# A minibinder against a Caulobacteraceae single-stranded DNA-binding protein

The starting design is a 64-residue minibinder with three helices. It sits across a helix and the neighbouring strands of its target, the single-stranded DNA-binding protein from Caulobacteraceae. Every structure and outcome here comes from computation, with no assay behind it.

Target sequence: MTANRVTLIGRLGTNPEFRTTNNGAKVATFRIATEERWKKDGERKSRTTWHTVETFMQGTVKFLEAYVQKGDLVEVTGILRYDEFEKGGVKQSRAKIAMSGPQHQLTVLQGSRSNGASQPDEPADRDFQPEIDEPVC

Starting binder sequence: HHLSPAERRRALRRILPRVSRLFRENGLPPQMERRMIRTMRQMGYSNRTMVRILRRVARVLSEN

Predicted structure:
Amino acid sequence: MTANRVTLIGRLGTNPEFRTTNNGAKVATFRIATEERWKKDGERKSRTTWHTVETFMQGTVKFLEAYVQKGDLVEVTGILRYDEFEKGGVKQSRAKIAMSGPQHQLTVLQGSRSNGASQPDEPADRDFQPEIDEPVC
Amino acid sequence: HHLSPAERRRALRRILPRVSRLFRENGLPPQMERRMIRTMRQMGYSNRTMVRILRRVARVLSEN
């Protein structure tokens, strides 16, 4: 019997990044920040921890590409993994949260403020053009 | 030549079943489209902006 389960709620620190592996698989990677808060002697304290999340799950990759951006608050479930490598002859280990099965999900809990208010939309188009469903007028 | 508020509400209601189906087909969490709508409204997005975003998401999820 074994268990490896990580649940994180945090904001993206950068837009997701995408790459294609040699065998054609698309991978998405992003970093999220979690914060611990406490009080000591009447003063507020905090600590920020950065996590790397990686996913090969096709639908999640597409959703990240279509909707998710820097500053979004997300909930992620996955497993803790470590990548081993050498740099300058020294073995190093880097943690990541891997989304590798159908039980692992990404959910957007809150969008960033810049997402709708300050994003440049193309106002040069004269008309709103629905792709499939035209409104009844 | 913009849609009226009522037309935008109707457009929003019409796109949701399609988005829900596409989310299921792509293995995304159940009812995430409803959570997206709630989040966008809390951020102050207009129905026009929400329809545009949902149509973009549906387009990307429909692609191979």

Binder residues F23, L28, M32 and M36 gather around F63 on the target's helix. The binder's third helix runs past target K62, A66 and Y67, while its second reaches the target's strand around T107 to Q110. Each design below is made from the best so far, the incumbent, and compared with it.

## The first and third helices

With R14->M installed, the design is predicted to be a roughly equivalent binder. This position in the binder's first helix has no stable contact with the target as either arginine or methionine. The pose moves, but the positive charge appears dispensable. The starting design remains the incumbent.

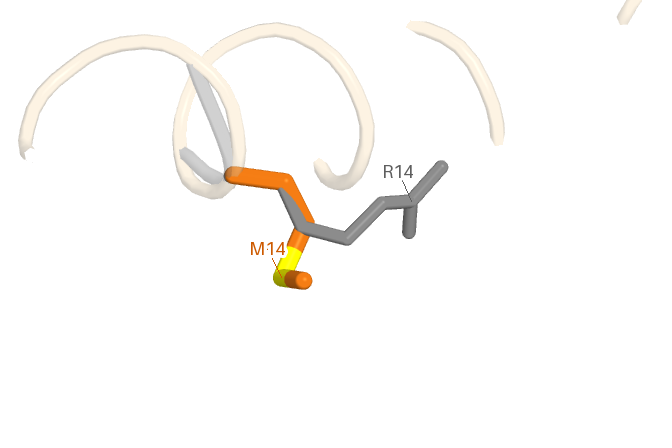
Binder mutation R14->M, with the old side chain gray and the new one orange; target residues, blue in close-ups, are too distant to appear here. Here and below, any dashes link polar atoms that lie close in one sampled model; the text follows the consensus of the predictions, so the two can differ.

The likely effect of V60->K is that binding gets stronger. In the binder's third helix, valine rests against target K62 and A66. Lysine keeps both contacts, lies along target E65 and forms a salt bridge with it. Its long hydrocarbon stem can do the packing while its charged tip pairs with the acid, which apparently outweighs coming close to the like charge of target K26. The pose adjusts, and this design becomes the incumbent.

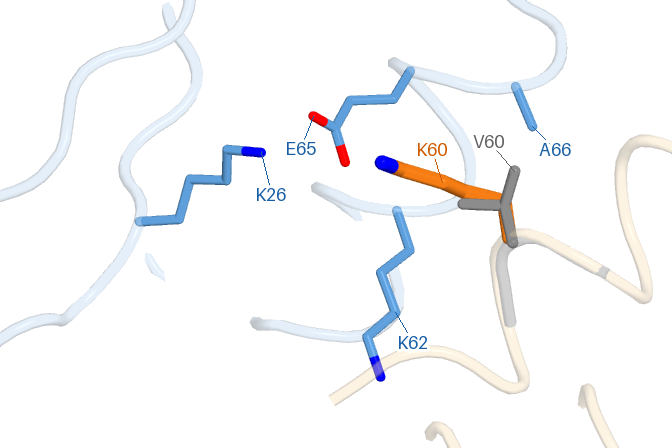
Binder mutation V60->K with target K26, K62, E65 and A66.

## The second helix and the loop before it

With T39->S, predicted binding goes down sharply. In the incumbent, this threonine in the binder's second helix leans on target Q110; with serine, the binder cannot be placed reliably. Serine keeps the hydroxyl but lacks the methyl group, suggesting that threonine's branched shape matters against the target's strand.

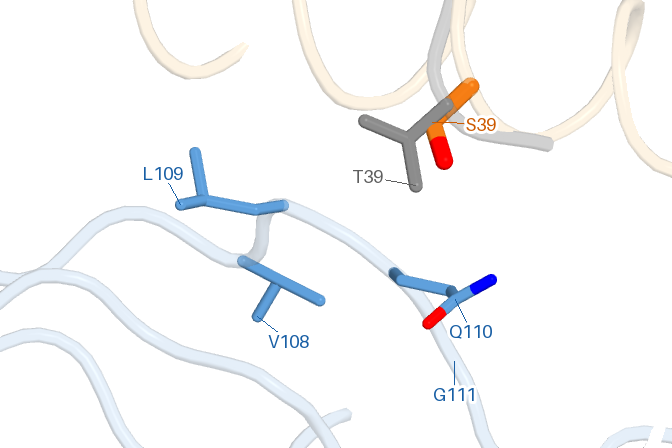
Binder mutation T39->S beside target V108, L109, Q110 and G111.

With M36->H installed, the design is expected to be a far inferior binder. Methionine reaches from the second helix to target F63 and Y67, whereas the histidine design has no dependable pose. A polar ring that needs hydrogen-bond partners is probably a poor match for this hydrophobic patch.

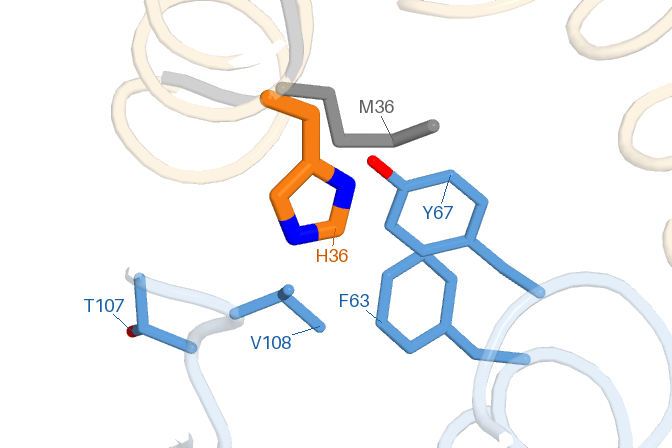
Binder mutation M36->H with target F63, Y67, T107 and V108.

The likely effect of T39->A is that binding gets much weaker. Alanine removes both the hydroxyl and the methyl of the threonine that meets target Q110, and no convincing complex emerges. Alanine generally favours helices and serine retains the hydroxyl, yet neither substitutes. Their shared loss of bulk is the simplest explanation.

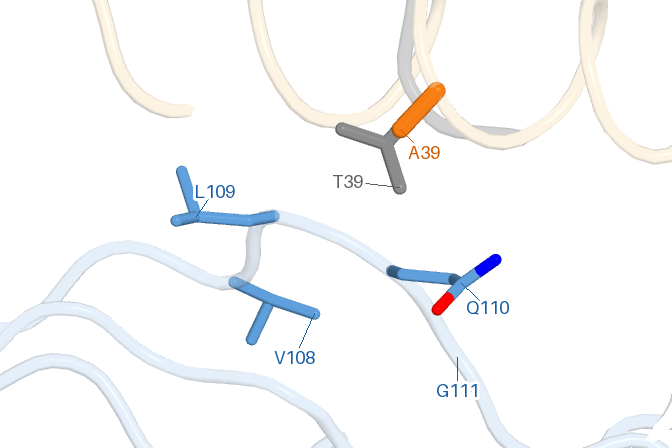
Binder mutation T39->A alongside target residues V108 to G111.

With L28->V, modelled binding drops steeply. Leucine extends from the binder's loop to target F63, and the valine design's placement is uncertain. Both side chains are hydrophobic, but valine is shorter and branches closer to the backbone, so it may fit the loop or its surroundings less well.

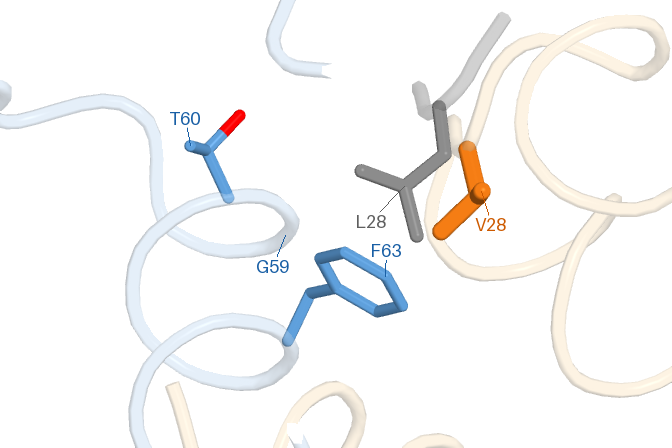
Binder mutation L28->V near target G59, T60 and F63.

## Around the target's helix and the binder's loops

With E63->F installed, the design is predicted to bind far less well. Near the binder's C terminus, E63 hydrogen-bonds to target K62 through its backbone. Phenylalanine could in principle do the same, so that contact does not explain why this design lacks a reliable pose. Losing a negative charge or exposing an oily ring might contribute.

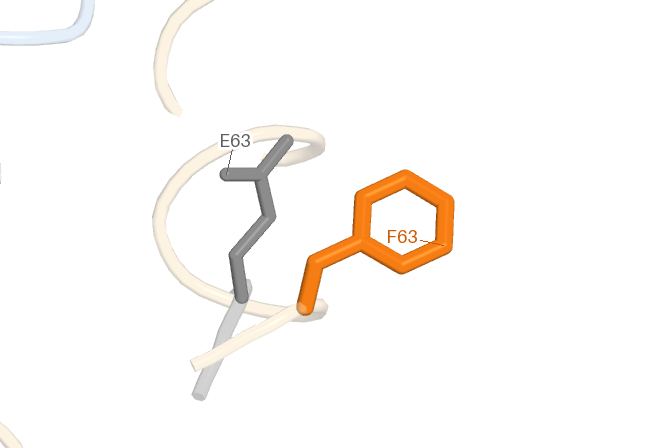
Binder mutation E63->F, with no target residue near enough to be drawn.

The likely effect of M32->I is a large weakening of binding. Methionine in the binder's second helix touches target F63, while isoleucine leaves the docking unresolved. The two are similar in size, but isoleucine is branched and stiffer, and it may be unable to follow the aromatic ring as methionine does.

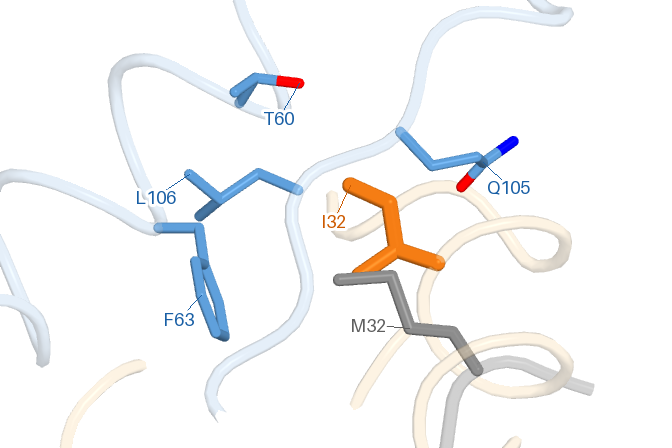
Binder mutation M32->I with target T60, F63, Q105 and L106.

With L61->V, computed binding falls a long way. Leucine at the end of the binder's third helix lies against target K62, whose stem offers a nonpolar surface. The valine design has no trustworthy pose. Shorter reach and a lower preference for helices are both plausible causes.

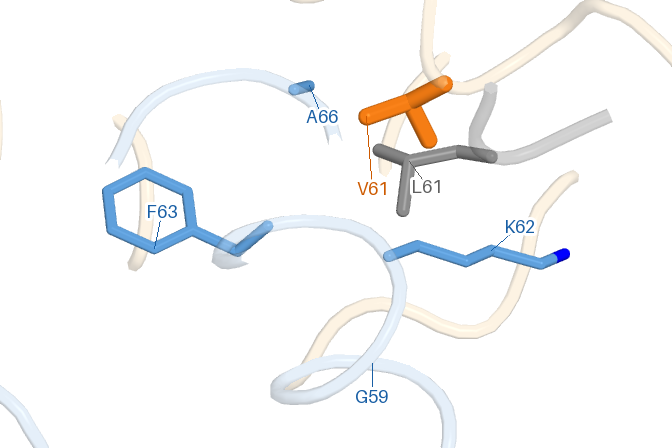
Binder mutation L61->V with target G59, K62, F63 and A66.

With G44->I installed, the design is expected to be a much poorer binder. Glycine, in the loop after the binder's second helix, only grazes target P120, yet isoleucine leaves no well-defined complex. So faint a contact explains little. Glycine can adopt backbone angles that isoleucine cannot, and the turn may depend on them. The incumbent still carries V60->K alone.

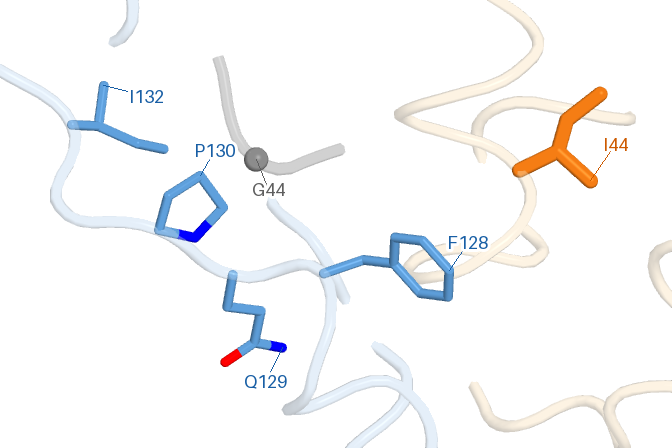
Binder mutation G44->I with target F128, Q129, P130 and I132.

## The target's aromatic pair

The likely effect of M36->F is that binding gets stronger. Phenylalanine meets the same target residues as methionine, F63 and Y67, but offers them a broad, rigid, nonpolar face. Set beside the histidine result, this suggests that a ring helps here only if it is hydrophobic.

The binder also resettles. Its R35 gains a salt bridge with target E75 and its M43 now touches target Q110, while binder L28 leaves target F63 and binder T39 leaves target Q110. The benefit may therefore be spread across the interface. This design, carrying both K60 and F36, becomes the incumbent.

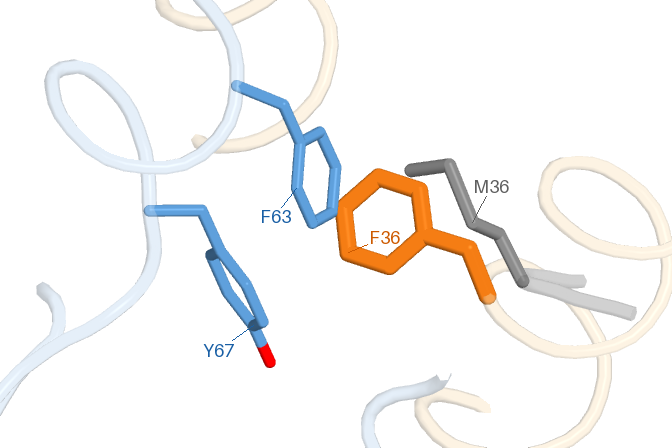
Binder mutation M36->F with target F63 and Y67.

## The start of the first helix and the end of the third

With A6->E, predicted binding goes down heavily. This alanine in the binder's first helix has no lasting target contact, and the glutamate design cannot be positioned with confidence. No lost contact accounts for the result, although the incumbent's pose would put the new acid in the vicinity of target D127.

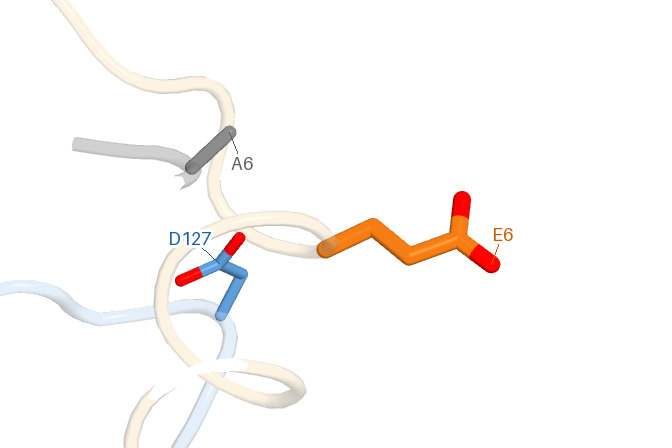
Binder mutation A6->E with target D127.

With R9->E installed, the design is predicted to be a far inferior binder. Binder R9 also lacks a stable partner on the target, and reversing its charge leaves the pose in doubt. Repulsion from the target's acidic tail, including D125, D127 and E131, is possible, but the contacts do not establish it.

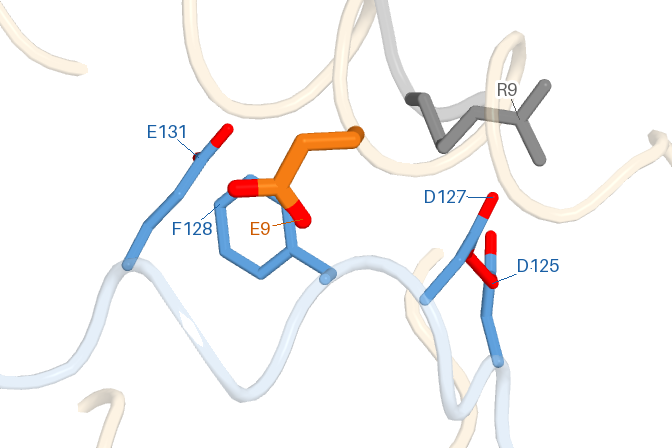
Binder mutation R9->E with target D125, D127, F128 and E131.

The likely effect of R8->V is that binding gets much weaker. Neither side chain holds a contact with the target from this spot in the first helix. The pose changes, however, and binder R35 stops resting on target T107. The effect seems indirect, perhaps arising from valine's poor fit in a helix.

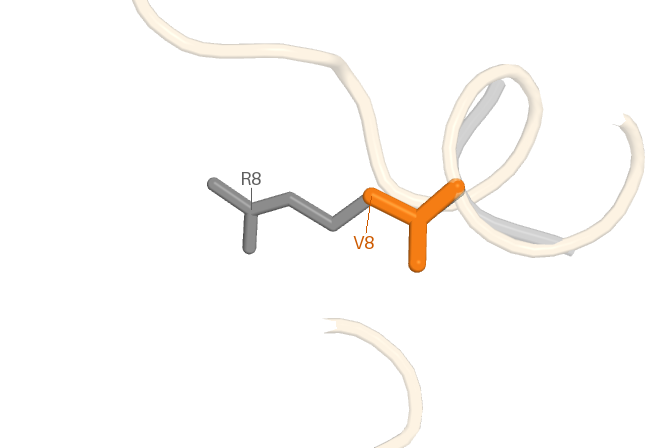
Binder mutation R8->V, with no target residue within drawing range.

With L61->F, expected binding drops sharply. The binder's leucine lies against target K62, and the larger ring yields no credible pose. Since smaller valine also fares badly, this site appears to select for leucine's size and shape as well as its hydrophobicity.

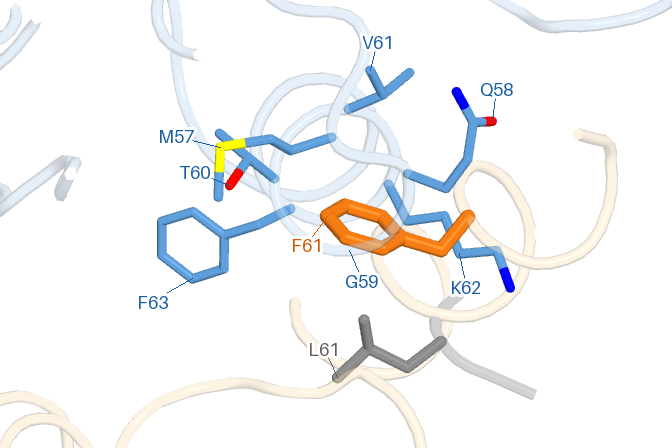
Binder mutation L61->F alongside target residues M57 to F63.

With R8->E installed, the design is predicted to be a superior binder. Glutamate, like arginine, makes no steady contact with the target. As the pose shifts, binder Q31 and M32 come against target Q105, while binder T39 and M43 give up packing with target L109 and G111, respectively.

Removing arginine cannot be the whole explanation, because valine does that too. Glutamate suits a helix better than valine and might steady this one by pairing with nearby binder arginines, though that is an inference. The mutation is kept.

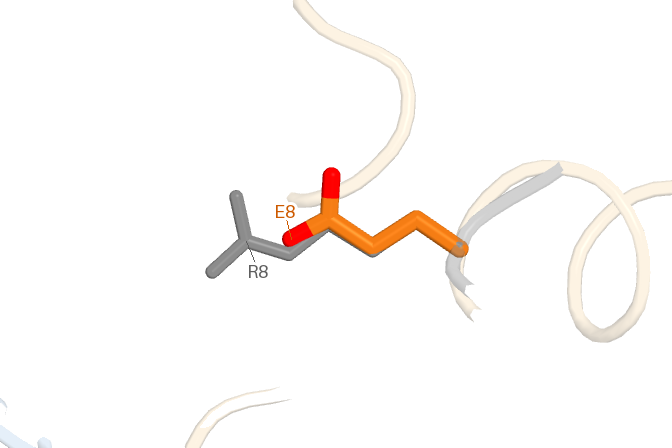
Binder mutation R8->E, with no target residue close enough to show.

## What this target wants from a binder

The best design overall combines R8->E, M36->F and V60->K. It is predicted to bind far better than the starting design, and its interface is modelled with confidence.

Final binder sequence: HHLSPAEERRALRRILPRVSRLFRENGLPPQMERRFIRTMRQMGYSNRTMVRILRRVARKLSEN

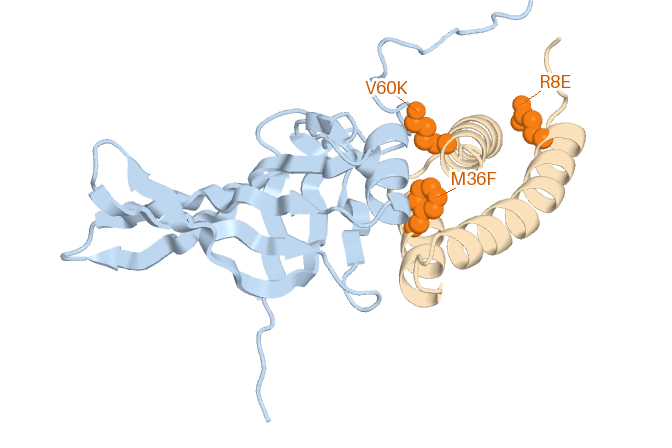
The whole final complex, with the target pale blue, the binder pale orange and the side chains that differ from the start as orange spheres.

The predictions favour a closely fitted hydrophobic cover for target F63 and Y67, supplied by binder F23, M32, F36 and I53. Among the side chains tried, binder position 36 does best with phenylalanine, position 32 with flexible methionine, and positions 28 and 61 with leucine.

Around that centre, they favour well-placed polar partners. Binder K60 pairs with target E65, and binder R35 with target E75. Binder Q31 hydrogen-bonds to target Q105, and binder T39 to the backbone of target V108.

In the binder, the predictions argue against shrinking T39, putting polar histidine at 36, introducing valine or isoleucine in place of L28, M32, G44 or L61, and placing phenylalanine at 61 or 63. Charge on the first helix needs judging site by site: glutamate is favoured at 8 and strongly disfavoured at 6 and 9, even though none of the original residues there holds a steady contact with the target.